Engineer: The target is a bacterial DUF1214 domain-containing protein: MRATPGSSRPSPRHRAMFRRRAGGGSLYWFTAHDREGEYLDGARDYTLTVPLPAPAALFWSVTVYDALTRSQILTDQNLAALRSLFELTAAPDATEITLRFGPEQPADGPDRWIKTIPGRGWFAYLRLYGPTEPAFDGTWRPGDVTAG
The starting nanobody is: EVQLLESGGGEVQPGGSLRLSCAASGFTFSDYDMSWYRQAPGKQREWVSTINFFGPPDYAESVKGRFTISRDNAKNTLYLQMSSLRAEDTAVYYCAARRVVDGMMYNHDEEEYQYWGQGTLVTVKP

Here is the predicted structure of the unmutated complex.
């Protein structure tokens, strides 16, 4: 149901006809919870599916942070972020890409995976650099973080 | 009651520097994204810089490399270090705070910000 006449104002979720402001900036998405509403646990495996193309004219990334220290996660993998220009390349016609998080490397290899720390909570931060129109009109969002 | 109180404005010569502060109270500062906006006479208010509650800052293109946003959560204070100031930086500078909701998308639109300060004037002499 849409807002009533005369009382409508654009909101962050309903930004029809928006123009990106001169001077740039990013669009952000953050979560510390899985689809079931549970805090993200470094001992468990998770996936995040991102619809493609992501509406970022420059690039986009997902970075993992330690929930307690609020610093980028530090593990022996030495990798806290997956970036569209590097770790997240996809076929030209791909309609999505799936990122993986967990304490052990996935069975099919280390691609698109960030190692997490058992006993530590974490959160994800997605950032679109140079966001384009679908980022503002409500037609695009990342999927939920899902255990398993 | 929420308050955001900006200070540090004043007159400065071109090429000079100023440090703005924004003292916050009435909310859990460490849980909020903080931003600076500015409004020159006769112009619309524009976004300058954001520092989220946990991570890296972001800047408008017009100020990248010249301005540095920072925060001190122990003192509930937001800062803007401005250098290489130019006449076009003359404006009233506003501090703003937004609560980040898990799973929501955010940009730099003013309507995302719940709390605003009254502003501090920066004048860069011609």
């Amino acid at each position: 149901m849409r807002a009533t006449p005369g009382s409508s104002r654009p909101s962050p979720r309903h930004r029809a006809m928006f123009r990106r402001r001169a001077g740039g900036g990013s669009l952000y998405w953050f979560t510390a919870h899985d689809r079931e509403g549970e805090y993200l646990d470094g001992a468990r495996d998770y996936t995040l599916t991102v619809p493609l193309p992501a509406p970022a004219a420059l690039f986009w990334s997902v970075t993992v942070y330690d929930a307690l220290t609020r610093s980028q996660i530090l593990t022996d993998q030495n990798l806290a972020a997956l970036r569209s220009l590097f770790e997240l390349t996809a076929a030209p016609d791909a309609t999505e890409i799936t990122l993986r998080f967990g304490p052990e490397q996935p069975a099919d290899g280390p691609d698109r995976w960030i190692k997490t720390i058992p006993g530590r909570g974490w959160f994800a931060y997605l950032r679109l650099y140079g966001p384009t129109e679908p980022a503002f009109d409500g037609t695009w969002r990342p999927g939920d973080v899902t255990a398993g | 009651e929420v308050q955001l109180l900006e200070s540090g404005g004043g007159e400065v010569q071109p090429g000079g520097s100023l440090r703005l502060s924004c003292a916050a109270s009435g909310f859990t500062f460490s849980d909020y994204d903080m931003s600076w906006y500015r409004q020159a006479p006769g112009k619309q208010r524009e976004w300058v810089s954001t520092i989220n509650f946990f991570g890296p800052p972001d800047y408008a293109e017009s100020v990248k490399g010249r301005f540095t946003i920072s925060r001190d959560n122990a003192k509930n204070t937001l800062y803007l270090q401005m250098s290489s100031l130019r006449a076009e930086d003359t404006a009233v500078y506003y501090c703003a705070a937004r609560r980040v909701v898990d799973g929501m998308m955010y940009n730099h639109d003013e309507e995302e910000y719940q709390y605003w300060g009254q502003g501090t004037l920066v004048t860069v002499k011609p």
How does it sit?

Analyst: Numbering each chain sequentially, its CDR2 rests Phe53 and Phe54 against the target's aromatic residues and Arg70, while CDR3 pairs with the backbone of target Tyr28 and Phe30. These structures and all effects on binding are computed, not measured.

Engineer: The first step is N52L, in CDR2. What happens?

Analyst: Asn52 hydrogen-bonds to target Tyr125. The change is predicted to stabilize the complex, so it enters the template, the best design so far. Leucine packs against target Tyr28 and Tyr125, whose rings probably suit a nonpolar neighbour.

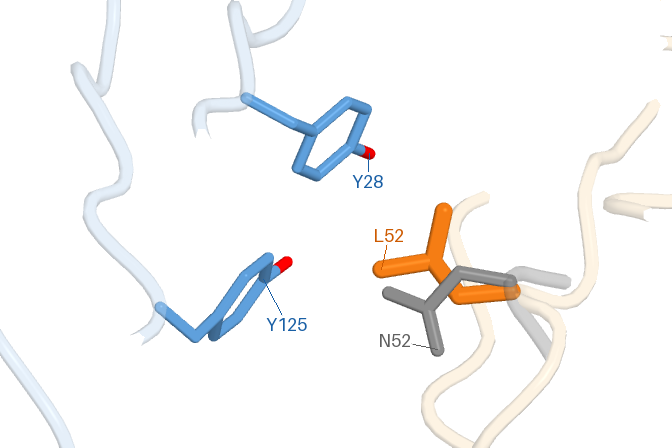
N52L, with the old side chain gray, the new one orange, and target Tyr28 and Tyr125 blue. Each close-up shows one of several predicted models, with close polar atoms joined by dashes; the description keeps to bonds found in a majority of the models.

Engineer: And S30R, in CDR1, with F54S?

Analyst: Ser30's backbone bonds to target Arg70; Phe54 sits among target Tyr65, Arg70, Phe123 and Tyr125. The pair is predicted to destabilize the complex greatly. Ser54 loses Arg70 and Tyr125, and Arg30 approaches Arg70's like charge. Either could contribute.

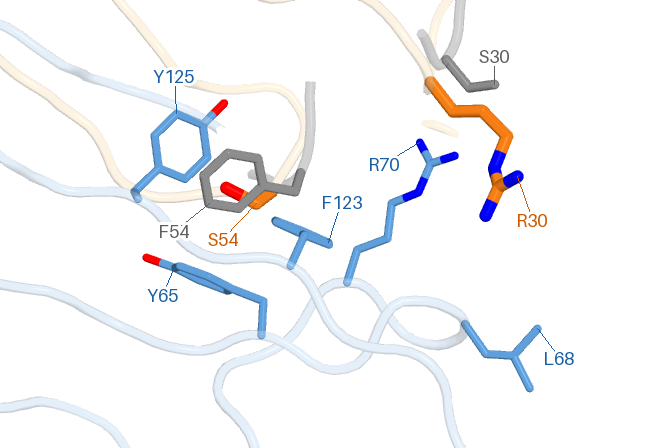
S30R and F54S beside target Tyr65, Arg70, Phe123 and Tyr125.

Engineer: What about R99E and V101I, in CDR3?

Analyst: Neither original residue touches the target steadily. Predicted stability stays about the same, probably because their replacements make no steady contact either. The template stands.

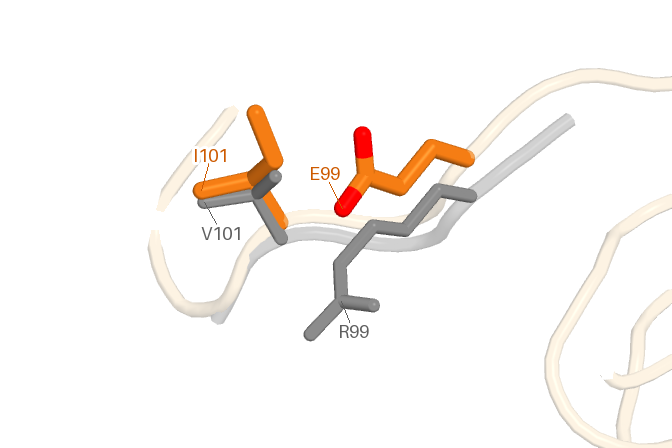
R99E and V101I, with no target residue close enough to draw.

Engineer: What does F53V do?

Analyst: Phe53 lies against target Phe30 and Arg70. Valine is predicted to destabilize the complex severely. It only grazes target Arg70 and Tyr125, apparently too short to fill the space, and binder Asp31 loses its salt bridge to Arg70.

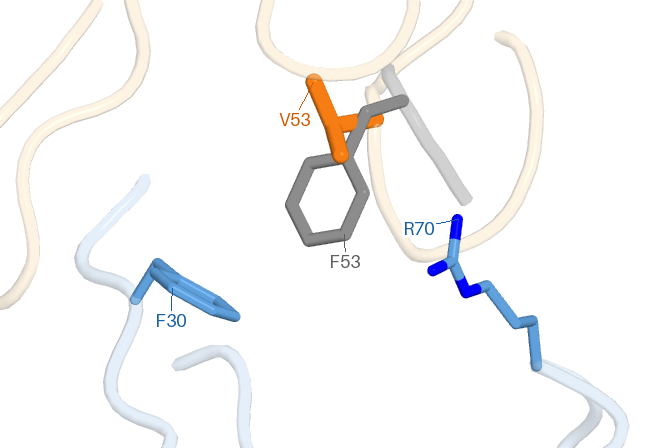
F53V beside target Phe30 and Arg70.

Engineer: How about L52Y with D58G, both in CDR2?

Analyst: Leu52 touches the two target tyrosines; Asp58 bonds to target Tyr28 and forms a salt bridge with Arg127. This step is predicted to destabilize the complex greatly. No reliable binding arrangement emerges, so contacts cannot explain it.

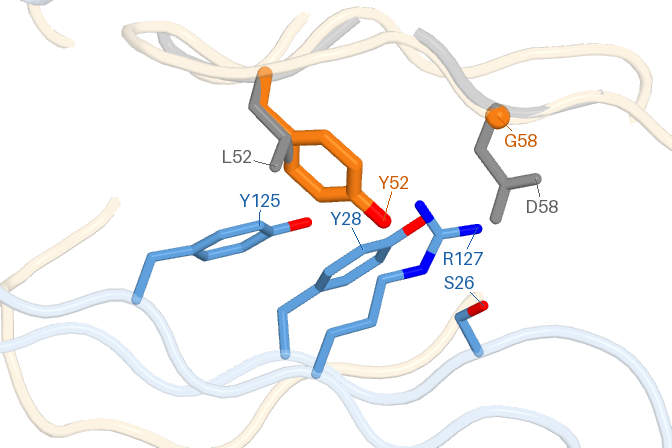
L52Y and D58G laid onto the earlier pose, with target Ser26, Tyr28, Tyr125 and Arg127.

Engineer: And L52N with D58V?

Analyst: The same contacts are involved, and strong destabilization is predicted. The binder shifts; Asn52 bonds to target Tyr125, while Val58 merely brushes target Arg127. Undoing the leucine and removing the salt bridge probably both cost something.

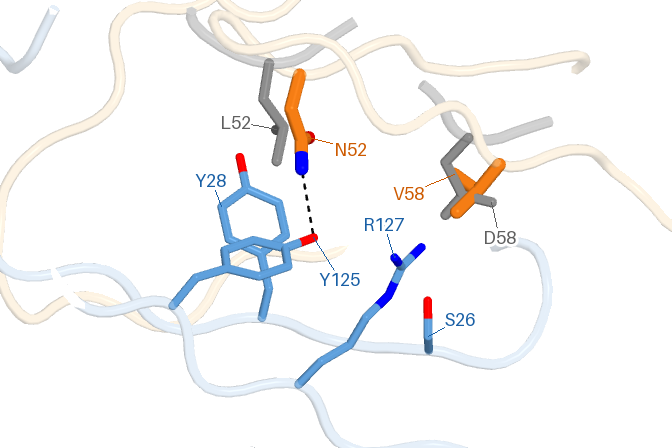
L52N and D58V beside target Ser26, Tyr28, Tyr125 and Arg127.

Engineer: What about L52I with E111D, in CDR3?

Analyst: Leu52 meets the target tyrosines, and Glu111 pairs with target Arg15. Together the changes are predicted to destabilize the complex sharply. Ile52 keeps both tyrosines, but binder Phe54 loses target Tyr65 and Tyr125, and Asp111 loses the salt bridge. Isoleucine's branching or aspartate's shorter reach could be responsible.

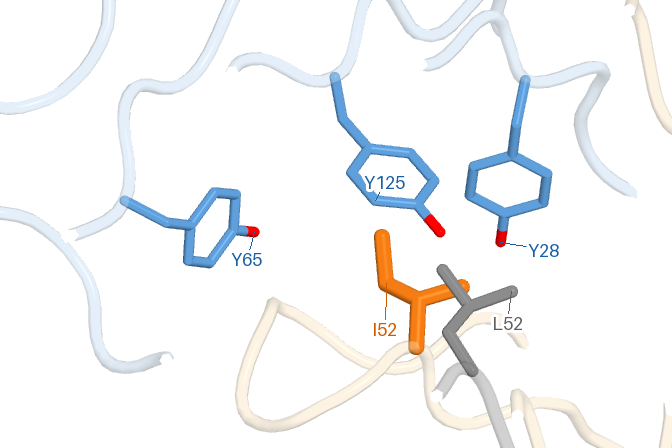
L52I beside target Tyr28, Tyr65 and Tyr125.

Engineer: And L52K with F54Y?

Analyst: Leu52 and Phe54 cover the target's aromatic patch, sharing Tyr125. A large destabilization is predicted. Lys52 retains leucine's partners, but the binder moves, Tyr54 leaves target Tyr65, and CDR3 loses target Phe136, Trp140 and Arg141. Added polarity may suit the patch poorly.

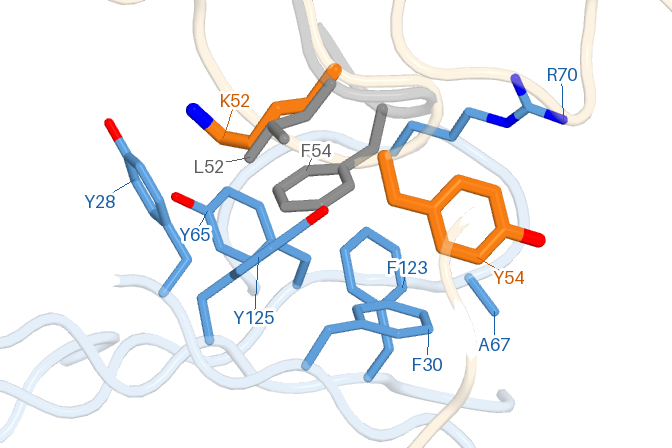
L52K and F54Y among target Tyr28, Phe30, Tyr65, Arg70, Phe123 and Tyr125.

Engineer: In CDR3, what do D102L and Y106F do?

Analyst: Asp102 hydrogen-bonds to target Thr31, His33 and the Ala32 backbone; Tyr106 pairs backbones with target Tyr28. The changes are predicted to destabilize the complex greatly. Phe106 keeps its pairing, while Leu102 rests on target Phe30 and Ala32. Leucine cannot make aspartate's bonds, which seems the likelier cause, though it is not isolated.

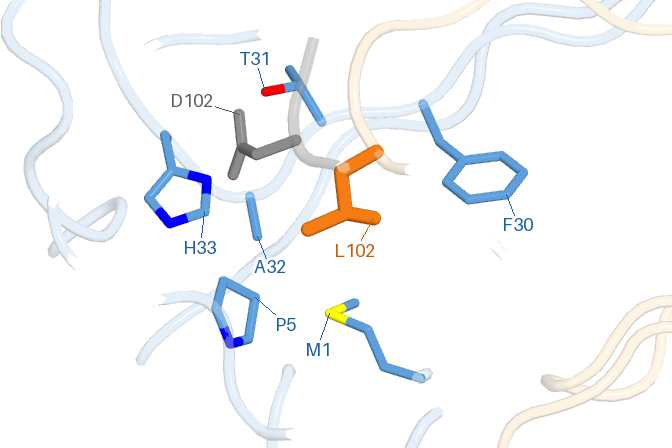
D102L beside target Phe30, Thr31, Ala32 and His33.

Engineer: What about F54Y alone?

Analyst: Phe54 touches target Tyr65, Arg70, Phe123 and Tyr125. Adding a hydroxyl is predicted to destabilize the complex severely. Tyr54 loses both tyrosines, suggesting a snug site with little room for that polar group.

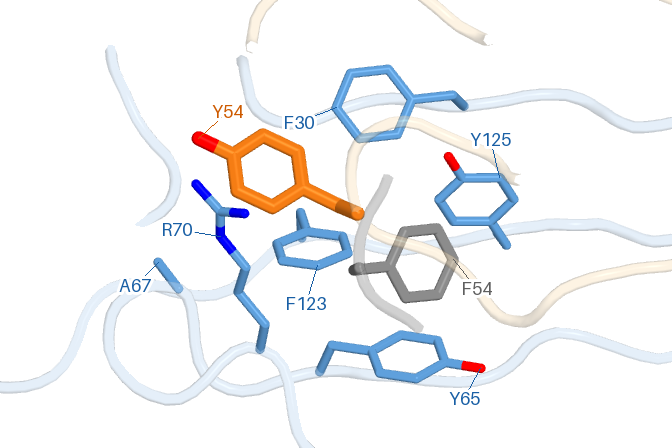
F54Y among target Tyr65, Arg70, Phe123 and Tyr125.

Engineer: And G103F with H108M, in CDR3?

Analyst: Gly103's backbone bonds to target Trp29 and Phe30, and His108 leans on target Tyr28. The pair is predicted to destabilize the complex. The binder shifts, with Phe103 against target Trp29 and Thr31 and Met108 only skimming the surface. Added bulk may disturb the loop, but the two effects cannot be separated.

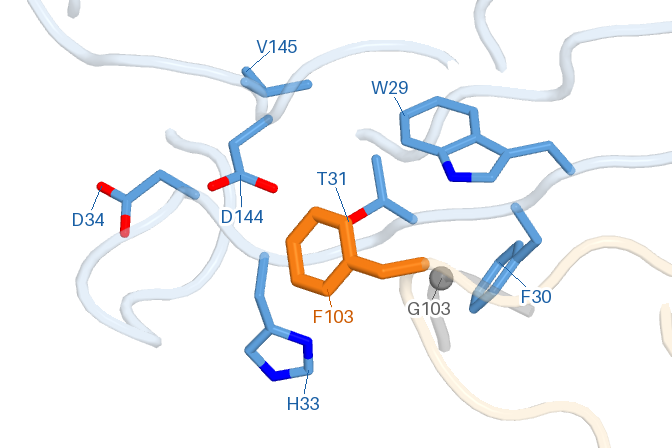
G103F beside target Trp29, Phe30, Thr31 and His33.

Engineer: How does L52E fare?

Analyst: Leu52 lies against target Tyr28 and Tyr125. Glutamate is predicted to destabilize the complex. It touches both and bonds to Tyr125, but the binder shifts and its Asp58 loses the bond to Tyr28. Partly burying a charge probably costs more than the new bond repays.

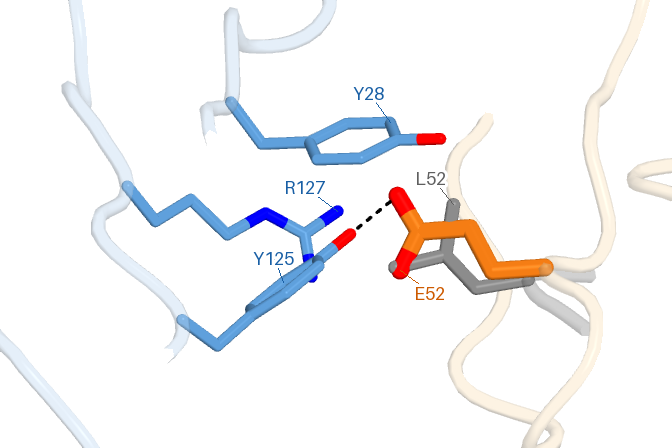
L52E beside target Tyr28, Tyr125 and Arg127.

Engineer: What about F54L with Y106R?

Analyst: Phe54 occupies the aromatic site, and Tyr106 pairs with target Tyr28's backbone. Predicted stability is essentially unchanged, so the template stays. In a shifted pose, Leu54 keeps phenylalanine's partners, suggesting another sizeable nonpolar group can serve. Arg106 bonds to target Ala135's backbone but nears the like charge of target Arg19.

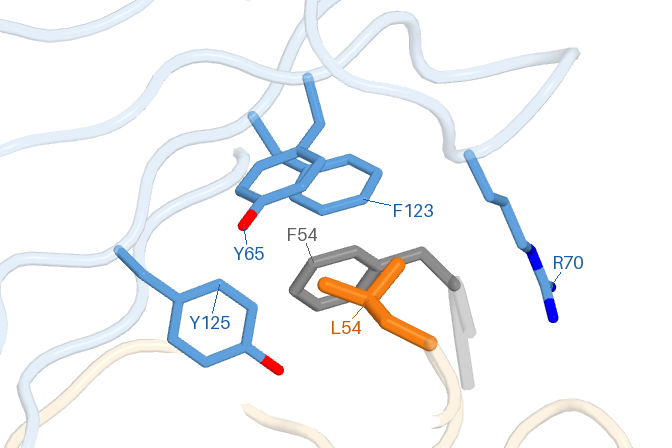
F54L among target Tyr65, Arg70, Phe123 and Tyr125.

Engineer: And F54S alone?

Analyst: It removes the ring from target Tyr65, Arg70, Phe123 and Tyr125, and is predicted to destabilize the complex greatly. Serine reaches only Tyr65 and Phe123. Lost packing is the likely reason, and could explain the earlier result without S30R.

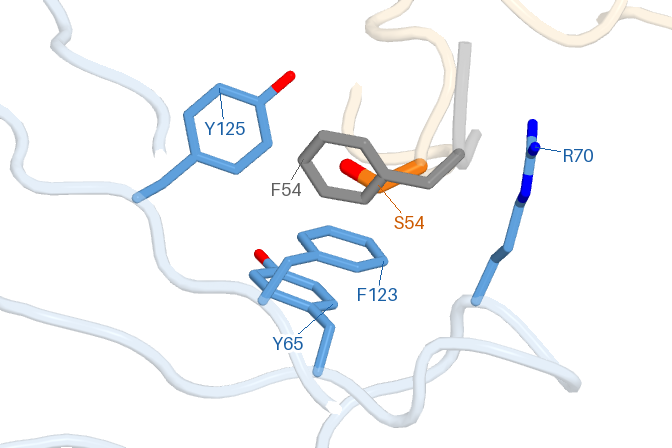
F54S among target Tyr65, Arg70, Phe123 and Tyr125.

Engineer: What do P57T, in CDR2, and R99E do?

Analyst: Neither Pro57 nor Arg99 has a steady target partner. The pair is predicted to stabilize the complex, and both join the template. Thr57 just grazes target Arg127, Glu99 brushes target Ser7 and Arg9, and binder Pro56 now meets target Tyr125. A freer backbone or better charge matching may help, but the contacts leave the cause uncertain.

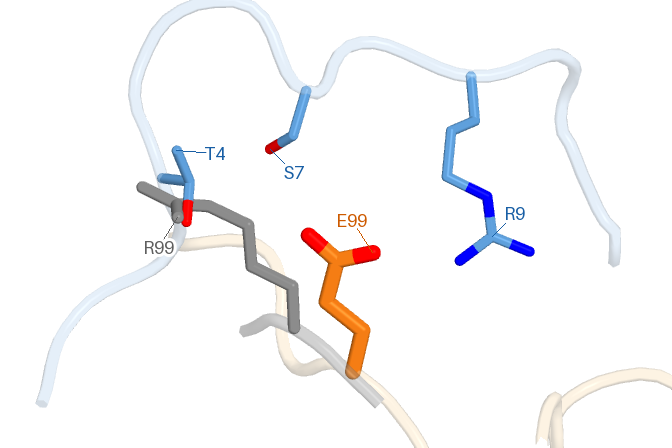
R99E near target Thr4, Ser7 and Arg9.

Engineer: How about H108G?

Analyst: In this template, His108 touches target Gly25 and bonds to Tyr28 and the Ser26 backbone. Glycine is predicted to leave stability much as it was, and is not kept. It hardly reaches the target, the binder shifts, and its Asp58 loses the salt bridge. New bonds from binder Phe53 and Asp102 may compensate.

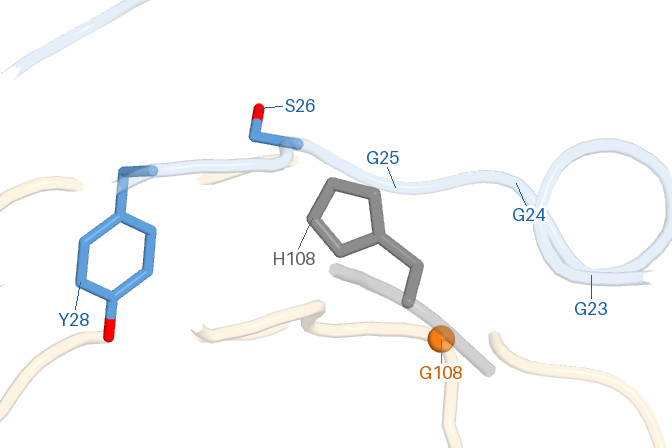
H108G beside target Gly23, Gly24, Gly25, Ser26 and Tyr28.

Engineer: And F53M with H108G?

Analyst: Phe53 rests on target Phe30 and Arg70, and His108 has the contacts just described. This step is predicted to stabilize the complex and becomes the template. Met53 keeps both partners, Gly108 brushes target Ser26, and the shifted binder bonds its Asp33 to target Tyr28. Since H108G alone is neutral, long, flexible methionine probably supplies the gain, though it may need the glycine.

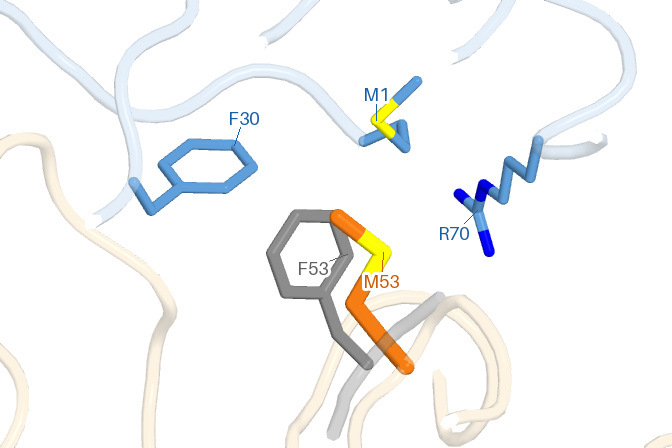
F53M beside target Met1, Phe30 and Arg70.

Engineer: Which design is best overall?

Analyst: The one carrying N52L, F53M, P57T, R99E and H108G: EVQLLESGGGEVQPGGSLRLSCAASGFTFSDYDMSWYRQAPGKQREWVSTILMFGPTDYAESVKGRFTISRDNAKNTLYLQMSSLRAEDTAVYYCAAREVVDGMMYNGDEEEYQYWGQGTLVTVKP
Together these changes are predicted to stabilize the complex greatly over the start, with a confidently modelled interface. Part of CDR3 slides by one residue, so Met104 now meets target Leu27, Trp29 and Trp140, and Met105 pairs with target Tyr28. Binder Asp109 and Glu111 form salt bridges with target Arg19.

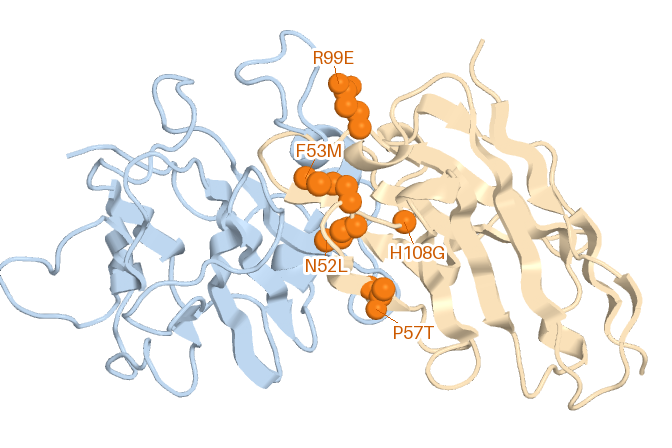
The final complex, target pale blue and binder pale orange, with side chains that differ from the start as orange spheres.

Engineer: So what does this target want from a binder?

Analyst: The predictions favor nonpolar CDR2 side chains fitted to its aromatic patch: leucine at 52, a long residue such as methionine at 53, and phenylalanine, or possibly leucine, at 54. They also favor CDR3 backbone pairing along the target strand. Binder Asp58, facing target Arg127, binder Asp102, facing target Thr31 and His33, and binder Gly103 look worth keeping, though that evidence comes from paired changes. His108 is dispensable. The changes to avoid are charge at 52, a short branched residue at 53, and serine or tyrosine at 54.